# Redesigning a minibinder for a Thermomonosporaceae helix-turn-helix protein

The target was a helix-turn-helix protein from Thermomonosporaceae: MSVRPSPTVRSKRLARELRRLREEAGQTIEQVCSRAGNGWSPSTLARWEVGDRRIQPADLKSLLGVYQVDDETAEVLLNLSREARQRGWWQAYGDVLPSEYSTYIGLETEANVLLSYQQQLVAGIVQTERYARAVIRAARPDDDAASIERRVELRMDRQRVLAGDDPLRPWIILDEGAVRRMVGGPDVMAEQLDWLAEVADRPGIHVQVMPYSAGEHAAMASSFVVLAFNDPDPDVVYIDAGTSALFVEEPAEVGTYRLTFDHLRASALSPIESTRLLRALAKEMRKAV

The starting design was a 63-residue minibinder: MTILEQVRRVIAENTDPNVVQRKVEDLAIQAGDDKELFKEIFALYHEAWQDLYAERAARRARR

The predicted pose of the binder on its target:
């Protein structure tokens, strides 16, 4: 099995290790900045600890010296820093790519497993181009056509995770509302539904529909995505809150989302029933005008 | 061997949570429309995942 570059995961791991080292030393961010004497601001060190700012190798060496880590630990963290600096394919889209979305795309690209519950939209990695254009245009009514098409290209490029030697294994649960809303009109939506049914026939890709007849369920509050990675990288839960995003990493909280997802799998239509429904809905939409 | 026995064997024989997840998901598909079996499979998996994830975190902490 070939090892994929994982710069986003490595960056988050490095940031978490830097925070752990400071907390084990019993020091505040301000105290570390004082002791180092390097002119670091508290906000810079805070950003390093959450992965919002890339730490340069010289600064990392200095910081590890402040924490008095042994040579073996320093070498591991310096290697993480090198791995974190590798460029991802999404970097070419910097012109339309806010920071939080860049982080999500990096994690999605690097993940082995994706568990996605979606209340209103077909998950981005399984959208058709026409569906994606309709959603993006609706969300960005003031963007010009070039900006819209640039974002569509990004959405379609995200789907590279489904191909290659070690493809992502997505398990997607879509609310009935997400498969009935005629995004782009009936013709575009029928194409989208046919694509979902086709994709669900591929090994390692699973699609379920949560029917309205199932009533209330454990995920009424939000859509969410669970991303799992190769050892030793921990799971991350992503929640898009419109103007912001949440990246949940605490093991107990992640466990709650995983349990919720497993409950949804049991309440939803089976993958086979779901594929039948998707095909039936596509057929019905073609008959309507 | 029943699907649940196979799930337990997968959990017992593997320490990588990703391998366990992939194999358990493949077995869950074999349950077809049996929703109670599907629920039991993922209940066993969730218990195992907590242990595997905790052990993974502990290895990471040890360097």

All structures and outcomes here are computed predictions, untested by experiment.

Trial 1. The mutation was Q50E, and the predicted verdict was neutral for binding. Position 50, on the binder's third helix, made no lasting contact with the target as either glutamine or glutamate, which may explain why the added charge mattered little. Elsewhere, binder R60 gained a hydrogen bond to the backbone of target D233, and binder Y45 lost its bond to target R258. The starting design remained the baseline.

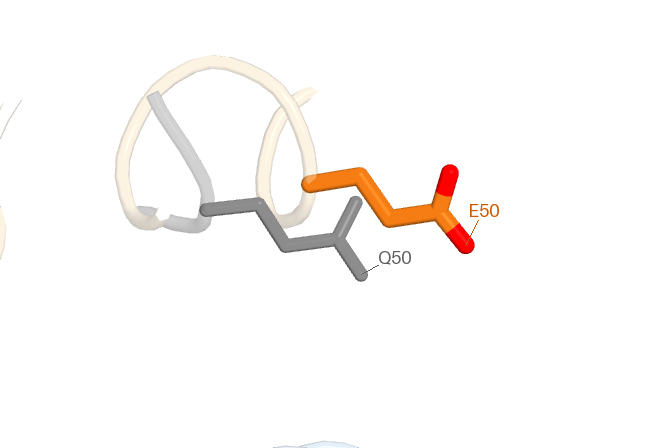
Q50E, with the old side chain in gray and the new in orange; target residues, blue in close-ups, are too distant to appear here. Dashes in these pictures mark polar contacts in a single prediction; the description keeps to bonds found in a majority of the models.

Trial 2. F42W and Y45H, both on helix 3, together made predicted binding stronger. Binder F42 had rested against the target's D262 and R265, whereas the larger tryptophan lay against W171 and R265. At position 45, tyrosine's hydrogen bond to target R258 gave way to one from histidine to target D262. Either the aromatic packing or the new polar pairing could have helped, but neither mutation was tried alone. Both were carried into the new baseline.

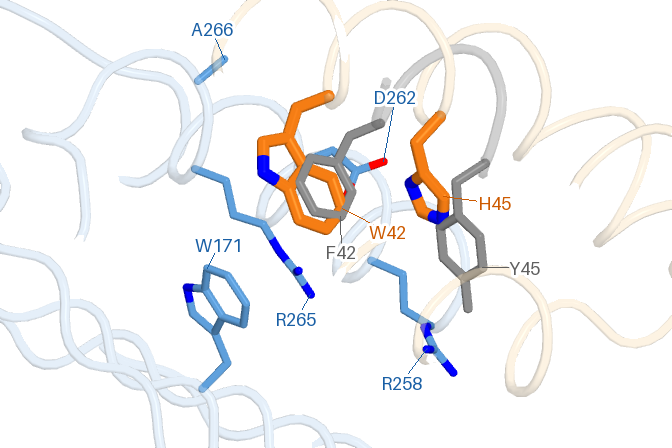
F42W and Y45H, with target residues W171, R258, D262, R265 and A266.

Trial 3. After Q21G and R56Y, the modelled interface was about as stable as before. On helix 2, binder Q21 had touched target L115 and hydrogen-bonded to target R258 and R265; glycine kept none of this. On helix 3, binder R56 had formed salt bridges with target D231 and D235 and a hydrogen bond to the D233 backbone, while tyrosine only grazed D235. New contacts, including a salt bridge from binder R63 to target D231, may have offset the losses. Neither mutation was kept.

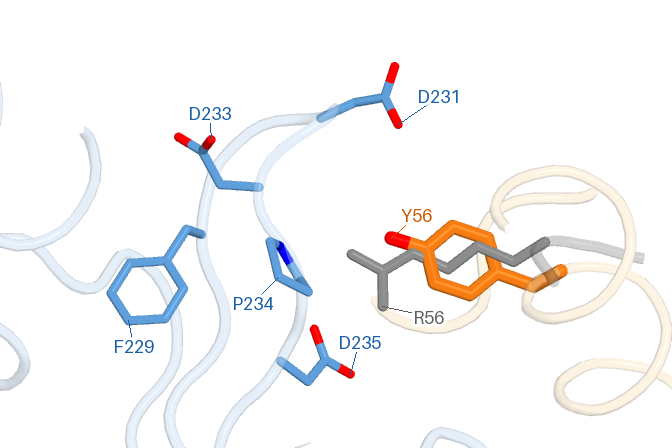
R56Y, with target residues F229, D231, D233, P234 and D235.

Trial 4. F38L greatly weakened predicted binding. The phenylalanine, on binder helix 3, had nestled against the target's W171, Q208 and P271. Leucine merely brushed target S270, and binder I29 also lost its contact with target P271. Leucine is hydrophobic too, so this patch probably depended on the reach and flat face of an aromatic ring. The baseline kept F38.

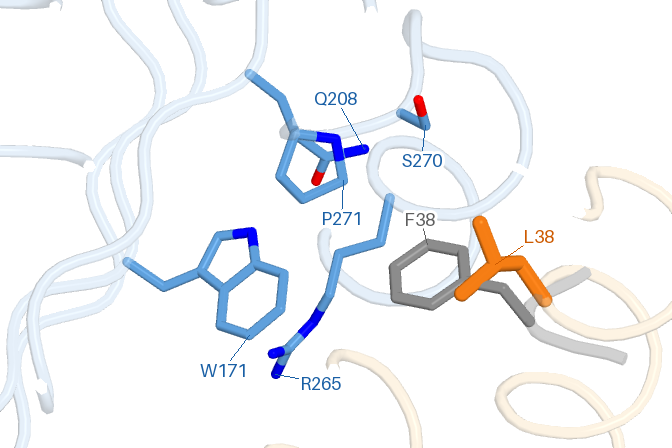
F38L, with target residues W171, Q208, R265, S270 and P271.

Trial 5. For D33N, the computed verdict was neutral. In the loop between binder helices 2 and 3, aspartate had formed a salt bridge with target R276. Asparagine, similar in size but uncharged, leaned on target I272 instead, and binder Q21 lost its hydrogen bond to target R265. The salt bridge appeared dispensable, though giving it up brought no gain, and the baseline stood.

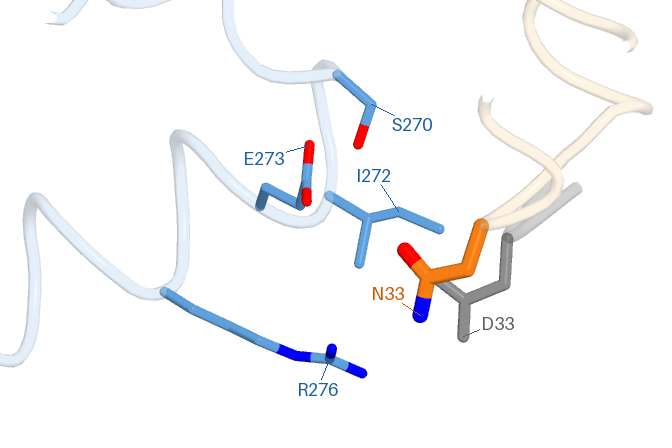
D33N, with target residues S270, I272, E273 and R276.

Trial 6. Q21S made predicted binding much stronger. Serine preserved this helix 2 position's hydrogen bond to target R258, while giving up glutamine's contacts with target L115 and R265. Like-charge pairings disappeared between binder D16 and target D231 and between binder R56 and target R258, but so did R56's salt bridge to target D231. These contacts did not readily explain so large a gain. Possibly a short polar side chain let the helix settle more comfortably while still holding R258. Q21S joined the baseline.

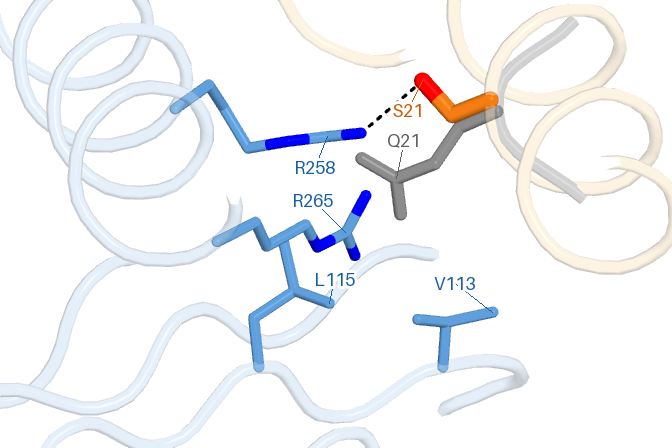
Q21S, with target residues V113, L115, R258 and R265.

Trial 7. With D33E and K39R, the interface was predicted to be roughly as stable as the baseline's. In the binder's loop, glutamate retained the salt bridge to target R276 and also reached target I272. On helix 3, lysine had sat against target A266, which arginine scarcely met. Both mutations conserved charge, a likely reason so little changed, and neither was carried forward.

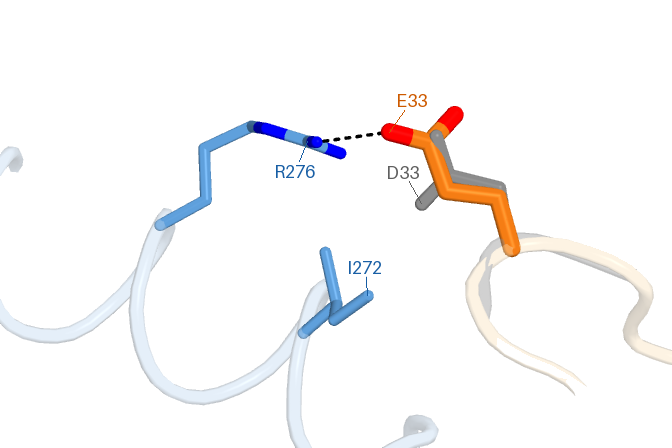
D33E, with target residues I272 and R276.

Trial 8. D33E alone had no appreciable effect on computed binding. Again the longer side chain kept the salt bridge to target R276 and added contact with target I272, while binder R22 came to rest on target V113. The extra packing brought no evident benefit, and the result suggested that K39R had also been close to neutral in the previous trial. The baseline kept D33.

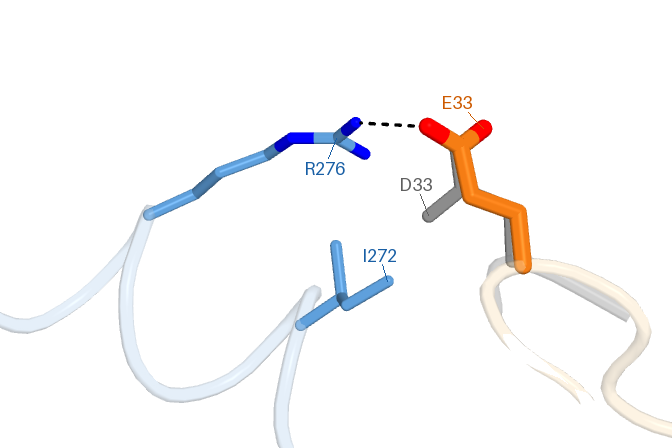
D33E as a single mutation, beside target residues I272 and R276.

Trial 9. The mutation was S21Y, and the predicted verdict was strongly destabilizing. Tyrosine traded serine's hydrogen bond to target R258 for one to target R265 and laid its ring against target V113 and L115. One helical turn away, binder E25 lost its salt bridge with R265 and engaged target H206 instead, and binder I29 slipped off target P271. The bulky ring seemed to make its own contacts at the expense of more useful ones. Serine stayed in the baseline.

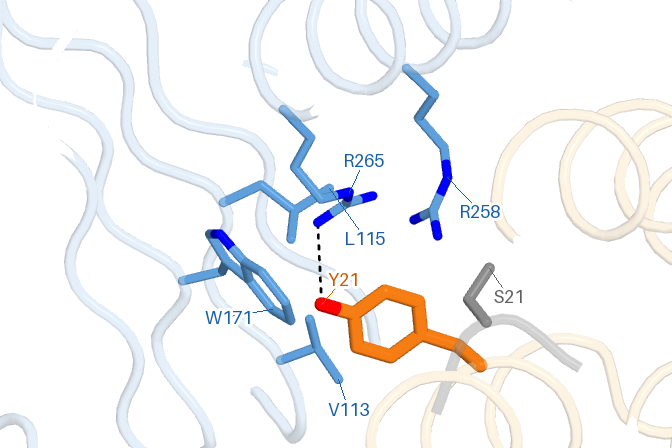
S21Y, with target residues V113, L115, W171, R258 and R265.

Trial 10. D33Y and Y53E together made modelled binding much weaker. In the binder's loop, tyrosine replaced the salt bridge to target R276 with packing against target I272, E273 and R276. On helix 3, binder Y53 had lain against target P251 and G255 and hydrogen-bonded to the P251 backbone, whereas glutamate found no consistent partner. Binder N18 and S21 also lost hydrogen bonds to the target. Since position 33 had tolerated milder changes, losing the ring at 53 was a plausible cause, but the pair could not be separated. Both were dropped.

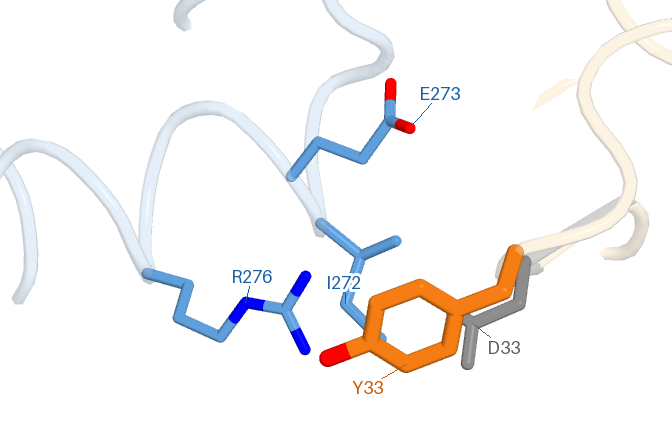
D33Y, with target residues I272, E273 and R276.

Trial 11. After K39V, the interface was predicted to be more stable. Valine touched target A266 from helix 3, just as lysine had. A compact hydrophobic side chain may suit alanine's methyl group better than the long, charged lysine or arginine. Binder R22 also gained contact with target V113 and no longer sat near the like-charged target R169, so the benefit may have been partly indirect. K39V became part of the baseline.

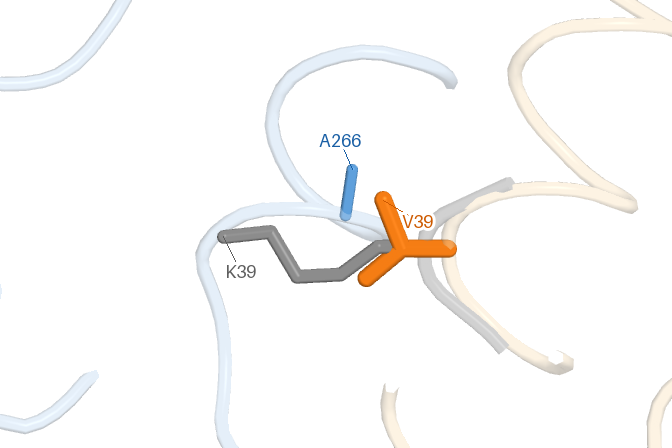
K39V, with target residue A266.

Trial 12. Q50E, tried again on the current baseline, weakened predicted binding. Unlike in trial 1, binder position 50 now touched target L259, and did so as either glutamine or glutamate. With the mutation, binder H46 lost its hydrogen bond to target D262, and binder W49 lost contact with target G255. A charge that was harmless away from the target had perhaps become costly against a hydrophobic leucine. The baseline kept Q50.

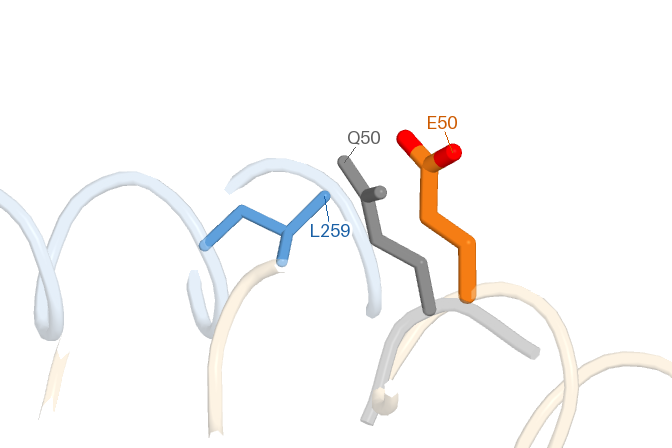
Q50E, with target residue L259.

Trial 13. For E25K, the computed verdict was strongly destabilizing. On binder helix 2, glutamate had lain against target W171 and formed a salt bridge with target R265. The variant could not be placed reliably, so lysine's contacts were unknown. Reversing the charge presumably removed the attraction to R265 and may have introduced repulsion. The baseline was unchanged.

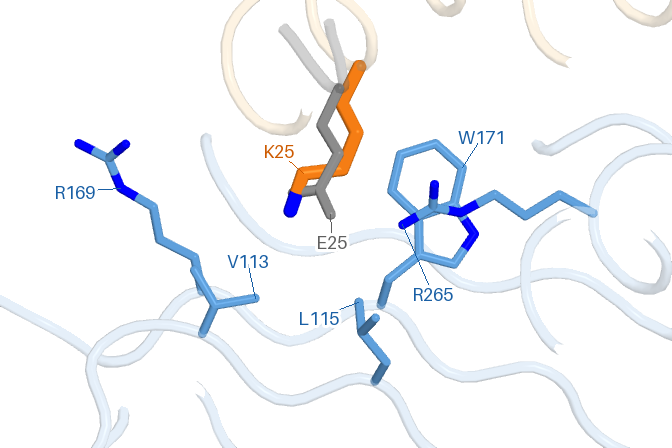
E25K, with target residues V113, L115, R169, W171 and R265.

Trial 14. F38A made predicted binding weaker. Without the ring, this helix 3 position lost its packing against target W171, Q208 and P271 and only skimmed target A266. Binder N18 also lost hydrogen bonds to target D235 and R258. As with leucine, a smaller aliphatic side chain seemed unable to replace phenylalanine. The penalty was milder than leucine's, though against a different baseline, and the contacts did not explain the difference. F38 was retained.

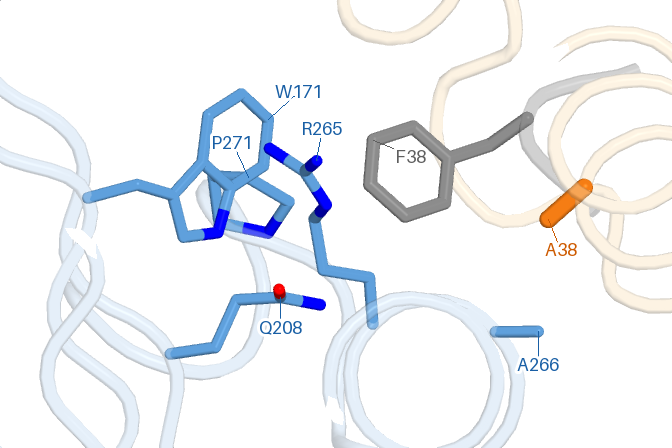
F38A, with target residues W171, Q208, R265, A266 and P271.

The best design overall was the baseline from trial 11, carrying Q21S, K39V, F42W and Y45H. It was predicted to bind far better than the starting design, and its interface was modelled with confidence.

Its sequence was: MTILEQVRRVIAENTDPNVVSRKVEDLAIQAGDDKELFVEIWALHHEAWQDLYAERAARRARR

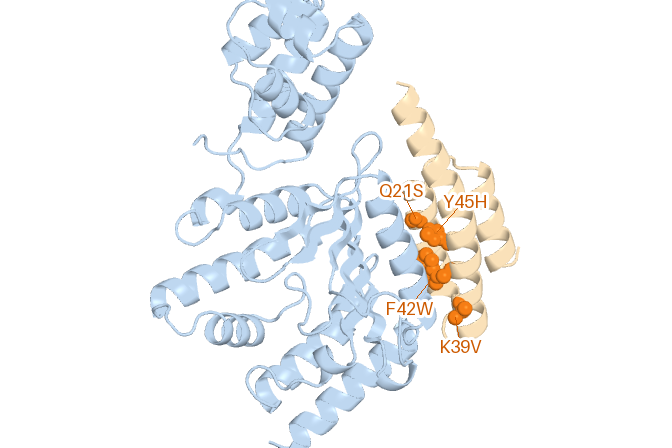
The final complex, with the target in pale blue, the binder in pale orange and the side chains that differ from the start as orange spheres.

For this target, the predictions favored hydrophobic packing around its W171, supplied by binder I29, F38 and W42, with an acidic side chain at binder position 25 to meet target R265. They preferred a small hydrogen-bonding serine at 21, facing target R258, and a compact valine at 39, against target A266. W42 was favored jointly with H45, which bonded to target D262. Farther along helix 3, binder H46, W49 and Y53 covered the target's surface from H263 to P251, although their individual worth was not isolated.

The predictions argued against replacing the binder's ring at 38 with a smaller aliphatic group, reversing the charge at 25, putting a bulky ring at 21, or making 50 acidic once it touched target L259. Loop position 33 accepted aspartate, glutamate or asparagine about equally, while tyrosine there combined with glutamate at 53 was strongly disfavored.